# Substitutions in a nanobody against Stage III sporulation protein D

The target is Stage III sporulation protein D from Bacillota, and the sequence used here may cover just one domain of it. The site is a mostly helical surface that mixes hydrophobic side chains with glutamines and charged residues.

Target sequence: MKEQPNKRAVMLGQYIIEHKATVRAAAGKFGISKSTVHKDVSERLKMIAPQLYEQVKEILEINKQERHIRGGLATKRKYQILRNK

The binder is a 119-residue nanobody, starting from: EVQLVESGGGLVQPGGSLRLSCAASGFTSLVLTESWVRQAPGKGLEWIGRIDLANYVDYNPSLKSLVTISRDNSKNTLYLQMNSLRAEDTATYYCARRVLRRLEIRDIWGQGTTVTVSS

This is the structural model for those sequences.
Amino acid sequence: MKEQPNKRAVMLGQYIIEHKATVRAAAGKFGISKSTVHKDVSERLKMIAPQLYEQVKEILEINKQERHIRGGLATKRKYQILRNK
Amino acid sequence: EVQLVESGGGLVQPGGSLRLSCAASGFTSLVLTESWVRQAPGKGLEWIGRIDLANYVDYNPSLKSLVTISRDNSKNTLYLQMNSLRAEDTATYYCARRVLRRLEIRDIWGQGTTVTVSS
């Protein structure tokens, strides 16, 4: 992963949206640290692609709420409801 | 919603150049990437390259010296410049967009334009 950080941030954002991925899952997929993923999809992505950033942020917030409560099943249902609205 | 229409294909002699266009219309979703892909007769799809939100252009390494991807956002048009064309570049050329709407990513393809490289 020795490429442009801006390109990496866009790729991470797309991956998170497509797979409804957590920061941990994205870090594993890209072979980088969770803190690097966090910087890329928060600080960097907000600057270079604000509309993508906002939707990535929404996915991550939903993942955080569901992890606090009871895990993956509830998260899957919630995304389906949001898509149908 | 989004329609992609390729144009600029046709018959060209070996060694020639050609510029393909891909015009987009009817659209409001966030465009993540814009790509060119080709399919030679009887063969599978071959990725040519893409341009992303950050204006980074990524090419198939085997084609990088022969092609240039650009876009004109004011005309909502993607371009593929091809040079030093050979018979093996005969193919149908497609443009494609990856778009994001309401937390969903979708791929949208054009119908293709045919390029024939022949004497």

Every structure and binding verdict below comes from computation, and none from experiment. Numbering runs sequentially along each chain, without an antibody scheme.

In the starting model, binder L30 and L32 in CDR1 lie against target Q14, Q51 and L52. In CDR2, binder L53 touches target A49, Y56 rests on target Q4 and K7, and D58 pairs with that lysine. CDR3 sets L100, L103 and I105 across the surface around target I17, Q55 and I59, while binder R98 forms a salt bridge with target E18. Each step modifies the incumbent, meaning the best design so far, and is judged against it.

## Step 1: R98→L/R102→E

The predicted verdict on the R98→L/R102→E variant is an impaired binder. Leucine at CDR3 position 98 cannot keep the salt bridge to target E18 and only grazes target Q14. Binder position 102 brushes target Q55 whichever charge it carries. The lost bridge is the most visible explanation, although the charge reversal may contribute. The starting design stays.

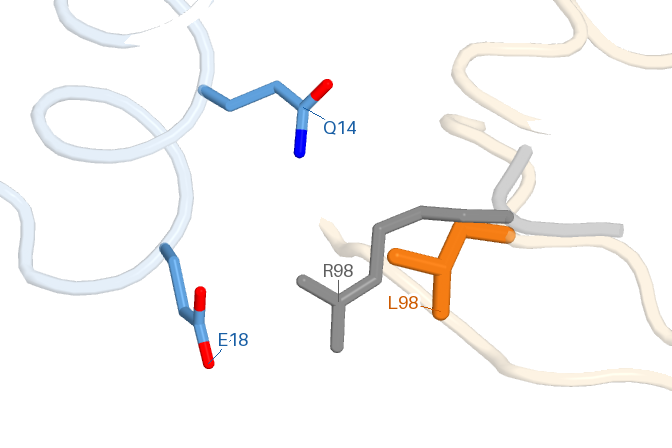
R98→L beside target Q14 and E18, with the old side chain gray, the new one orange and target residues blue. Throughout, dashed lines are the polar contacts of just the one model drawn; only those that persist from model to model count as bonds in the text.

## Step 2: L30→N/L103→R

Carrying L30→N/L103→R, the binder is predicted to interact far more weakly than the incumbent does. Binder L30 had covered target Q51 and L52. Binder L103 had lain against target Q55, E58 and I59, with backbone hydrogen bonds to target K20 and Q55. The variant cannot be placed reliably, so its contacts are unknown. Making these packing residues polar probably removes useful hydrophobic burial, but their shares cannot be separated.

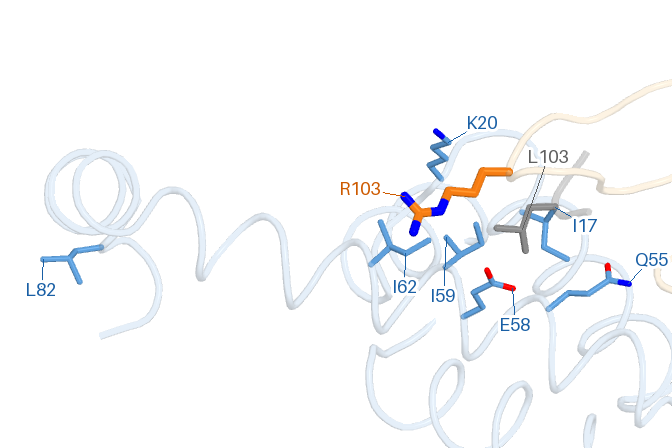
L103→R with nearby target residues including I17, Q55, E58, I59 and I62.

## Step 3: L32→N/I105→K

L32→N/I105→K is flagged for a large predicted loss of affinity. In the incumbent, binder L32 contacts target Q14 and L52, and binder I105 contacts target Q14, I17 and E18. A lysine could in principle pair with that glutamate, but no trustworthy binding arrangement emerges. Again, losing nonpolar surface is a plausible cause.

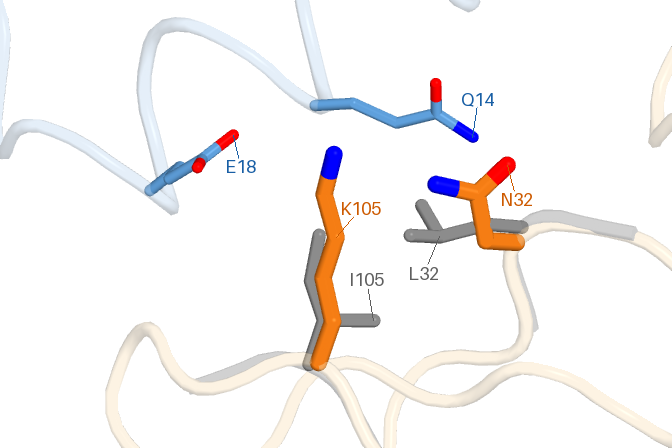
L32→N/I105→K near target Q14 and E18, with the old binder overlaid on the new pose.

## Step 4: R98→T/L100→S

For R98→T/L100→S, the computed verdict is impaired binding. Binder T98 makes no lasting contact, so the bridge to target E18 is gone. Binder S100 hydrogen-bonds to target Q55, where leucine had packed against both that residue and target I17.

The nanobody also shifts. Its L32 leaves target Q14 and L52 for I17, its L30 and A54 reach target Q55 and V10 respectively, and its D58 parts from target K7. The new contacts apparently do not repay what is lost.

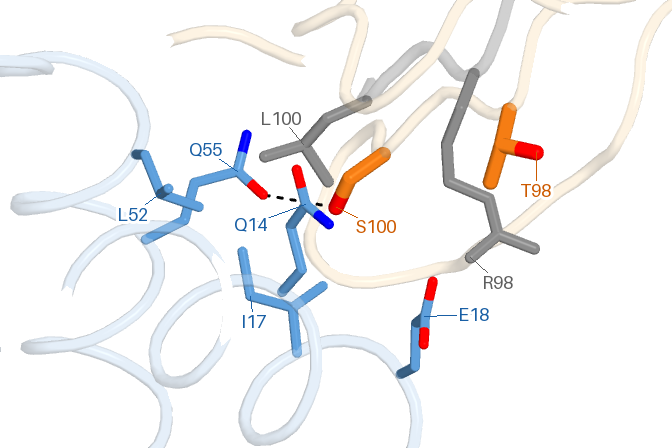
R98→T/L100→S among target Q14, I17, E18, L52 and Q55.

## Step 5: R98→Y/L100→Q

With R98→Y/L100→Q, the modelled interaction is far weaker than the incumbent's. Tyrosine lacks the charge that paired with target E18, and glutamine puts an amide where leucine met target I17 and Q55. Larger replacements therefore seem no remedy for the missing chemistry, though the pose is too uncertain to interpret further.

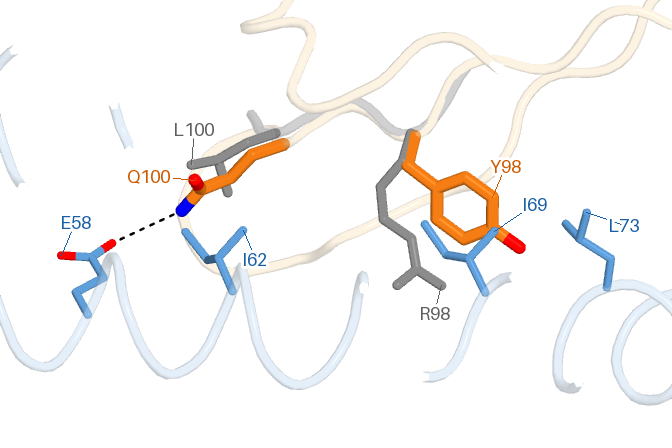
R98→Y/L100→Q with target E58, I62, I69 and L73, the old binder superimposed on the new pose.

## Step 6: A54→L

The flag on A54→L is a predicted gain in affinity. Alanine at this CDR2 position has no consistent contact, whereas leucine reaches target N6, V10 and I48. Meanwhile, binder L100 takes over the contact with target L52 from binder L32.

This is a lone substitution, so the credit belongs to it. The likely reason is that the longer side chain covers a partly hydrophobic patch beyond alanine's reach. The variant becomes the incumbent.

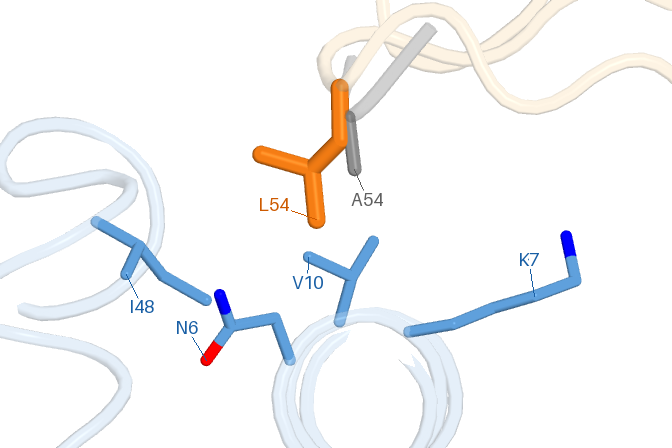
A54→L against target N6, K7, V10 and I48, with the old binder overlaid on the new pose.

## Step 7: T33→V/E104→D

The T33→V/E104→D variant earns a predicted verdict of improved binder. Position 33 in CDR1 only skims target Q14, before and after. In CDR3, the shorter D104 gives up glutamate's salt bridge to target K20 and makes only glancing contact with target I17, K20 and Q55.

Those local changes do not explain a gain, which may come from neighbors settling differently. Binder R102 now bridges to target E58, binder L32 regains target L52, and binder L100 trades target I17 for Q51. Binder L30 loses target L52, and binder I105 loses target E18. Neither substitution can be credited alone, and both are carried forward with L54.

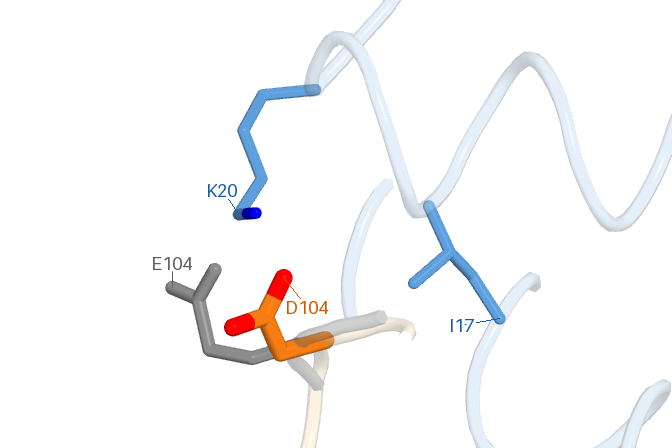
E104→D next to target I17 and K20.

## Step 8: L103→G

Carrying L103→G, the binder is expected to hold the target far more weakly than the new incumbent does. Glycine keeps the backbone hydrogen bonds to target K20 and Q55 but has nothing to lay against target E58 and I59. Binder L100 also slips off target Q51. Since the backbone bonds survive, the leucine side chain looks essential, although glycine's flexibility may add to the cost.

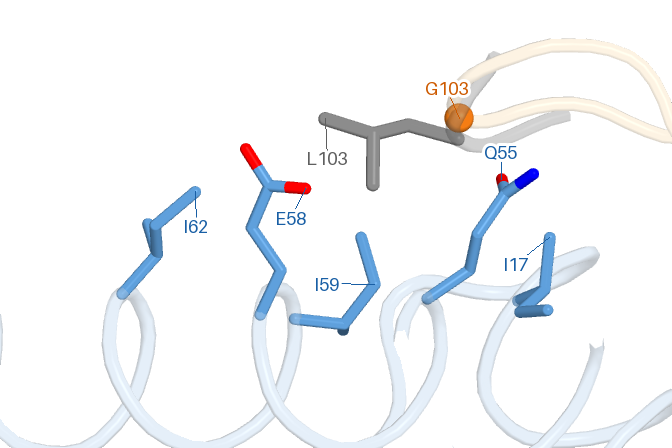
L103→G with target I17, Q55, E58, I59 and I62.

## Step 9: L100→V/I105→T

L100→V/I105→T raises a flag for a large drop in predicted affinity. Binder L100 had spanned target Q51, L52 and Q55, and the shorter valine retains only Q55. Binder T105 exchanges packing against target Q14 and I17 for hydrogen bonds to target E18 and R83.

Added contacts, including framework W47 against target I81 and K85, do not rescue the design. Reduced reach at position 100 is a reasonable suspect, but this pair alone cannot establish that.

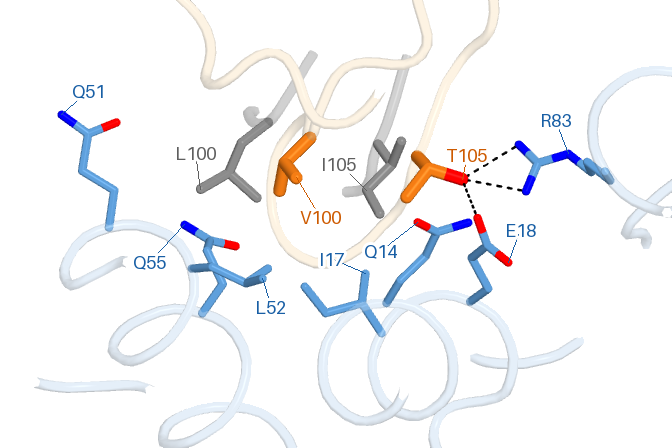
L100→V/I105→T among target Q14, I17, E18, Q51, L52, Q55 and R83.

## Step 10: V33→R/L53→I

On V33→R/L53→I, the modelled verdict is a poorer binder. Arginine at binder position 33 finds no stable partner, losing even valine's faint touch on target Q14. Binder I53 sits against target V10, as the incumbent's leucine does. Elsewhere, binder L100 loses target Q51, while binder L54 and I105 pick up target I48 and E18 respectively. These mixed changes offer no clear explanation.

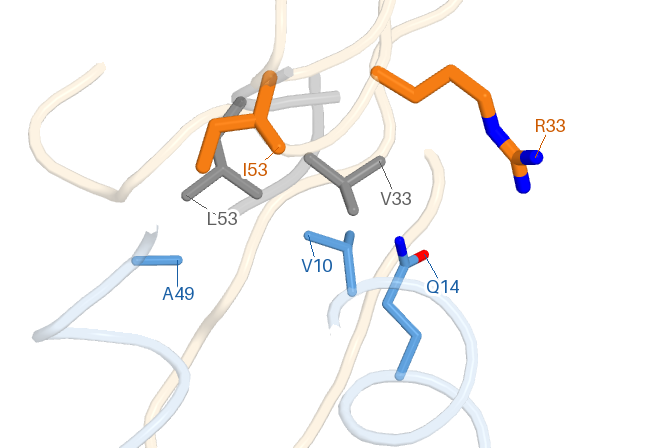
V33→R/L53→I near target V10, Q14 and A49.

## Step 11: Y56→F/V57→T

With Y56→F/V57→T, the predicted interaction roughly matches the incumbent's. Binder F56 loses tyrosine's hydrogen bond to target Q4, but its ring still lies against target Q4 and K7. Its CDR2 neighbor at 57 has no regular contact as either valine or threonine. The tyrosine hydroxyl thus appears dispensable, and the incumbent is retained.

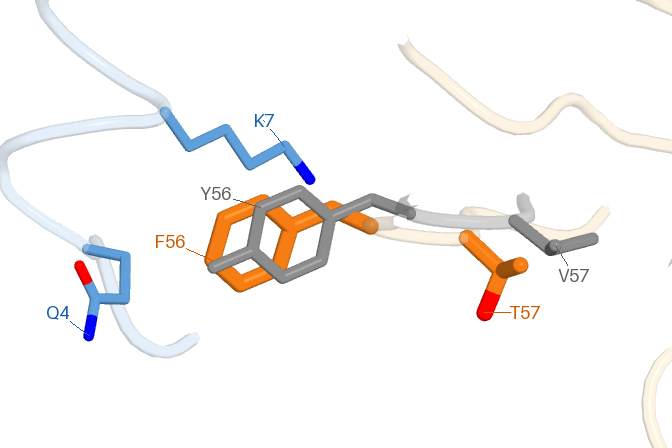
Y56→F/V57→T beside target Q4 and K7.

## Step 12: L53→I/R102→G

The flag on L53→I/R102→G is a large computed loss of affinity. Binder I53 again keeps target V10, but binder G102 loses the salt bridge to target E58 and hardly reaches target Q55. The surrounding loop changes too: L103 loses its backbone bond to target Q55, L100 moves from target Q51 to I17, and D104 gains a bridge to target K20.

Removing the arginine may both cost a charge pair and loosen CDR3. However, L53→I also appears in the unfavorable step 10, so it may share the blame.

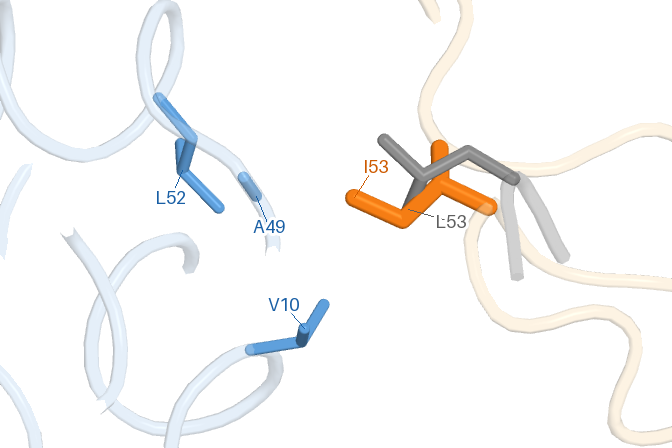
L53→I with target V10, A49 and L52.

## Step 13: D58→E/L103→P

The predicted verdict for D58→E/L103→P is impaired binding. Binder E58 keeps the negative charge but not the bridge to target K7. Binder P103 loses the backbone bonds to target K20 and Q55 and the packing against target E58 and I59, leaving slight contact with target I17 and Q55.

Proline lacks a backbone NH and restricts loop shape, which plausibly hurts here. Binder R102 gains a hydrogen bond and packing with target Q55, perhaps softening the loss.

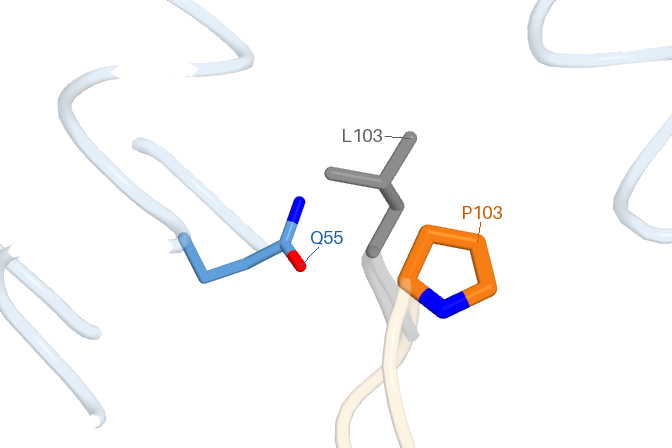
L103→P near target Q55, with the old binder superimposed on the new pose.

## Step 14: R98→Q/L100→S

Carrying R98→Q/L100→S, the binder forms a far weaker predicted interaction than the incumbent. In that incumbent, binder R98 bridges to target E18, hydrogen-bonds to target Q14 and leans on target L82, despite the like charge of target R83 nearby. Binder L100 covers target Q51, L52 and Q55. Replacing both leaves no dependable pose, consistent with this part of CDR3 acting as an anchor.

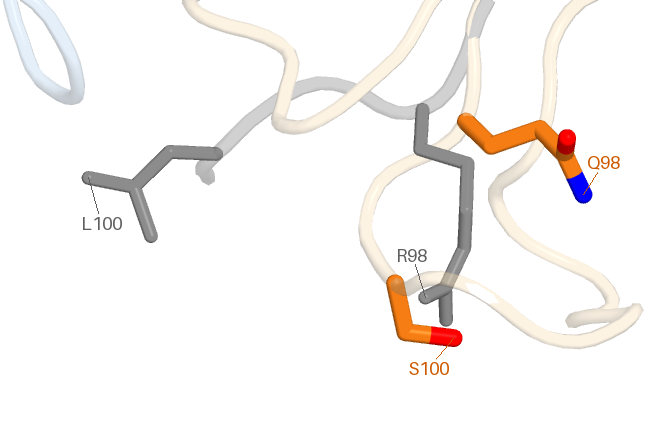
R98→Q/L100→S with the old binder overlaid on the new pose and no target residue close enough to draw.

## Step 15: V57→T/I105→T

V57→T/I105→T is flagged as making little difference to predicted affinity. Binder position 57 still has no persistent contact. Binder T105 again leaves target Q14 and I17 to hydrogen-bond with target E18 and R83. Framework W47 gains target I81 and K85, and binder R98 bonds to the backbone of target L82.

These contacts seem to offset the lost packing. Because I105→T is tolerated here, L100→V becomes the likelier cause of the loss in step 9. The incumbent stays.

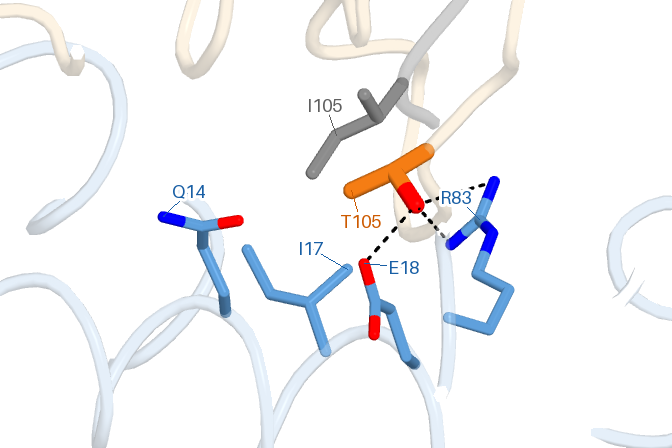
I105→T among target Q14, I17, E18 and R83.

## Step 16: D58→E/R101→L

For D58→E/R101→L, the computed verdict is an equivalent binder. Binder E58 again fails to bridge to target K7. Position 101 in CDR3 bonds to target Q55 through its backbone, which leucine does as well. Neither substitution is kept, but the result suggests that the bridge is expendable and that proline drives the loss in step 13.

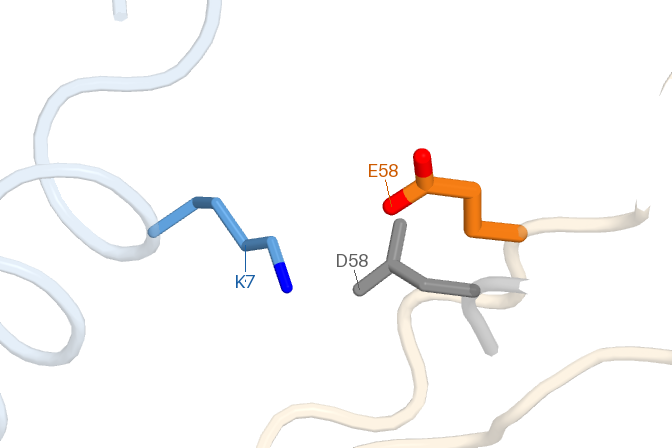
Binder D58→E beside target K7.

## The resulting design: T33→V/A54→L/E104→D

The best design overall is the incumbent from step 7: EVQLVESGGGLVQPGGSLRLSCAASGFTSLVLVESWVRQAPGKGLEWIGRIDLLNYVDYNPSLKSLVTISRDNSKNTLYLQMNSLRAEDTATYYCARRVLRRLDIRDIWGQGTTVTVSS

It is predicted to bind far better than the starting nanobody, with moderate confidence in the modelled interface. Alongside the contacts on the helices, binder L45, W47, A96, D107 and W109 meet the target's C-terminal loop at I81, L82 and N84.

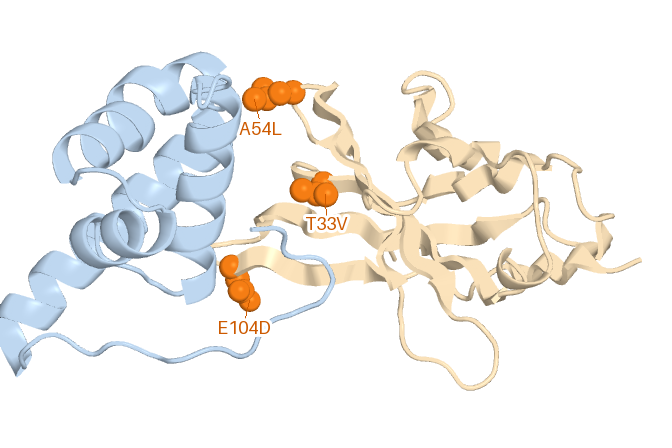
The whole final complex, with the target pale blue, the binder pale orange and side chains that differ from the start as orange spheres.

## What this target wants from a binder

The predictions favor leucines spread across the target's helices. The clearest cases, each isolated by a single substitution, are binder L103 against target E58 and I59, and binder L54 against target N6 and V10. Paired substitutions also support binder L100 over target Q51, L52 and Q55 and, less directly, binder L30 and L32.

Around that packing, the models favor arginines at binder positions 98 and 102, facing target E18 and E58, though neither is tested alone. Binder V33 and D104 are favored as a pair. There appears to be room for phenylalanine at binder position 56, threonine at 57 and 105, glutamate at 58 and leucine at 101.

The predictions argue against shortening binder L100 or making it polar, putting glycine or proline at 103, and removing the arginines that face the target's glutamates. A salt bridge is not automatically valuable here, since those to target K7 and K20 can disappear in designs predicted to bind as well or better.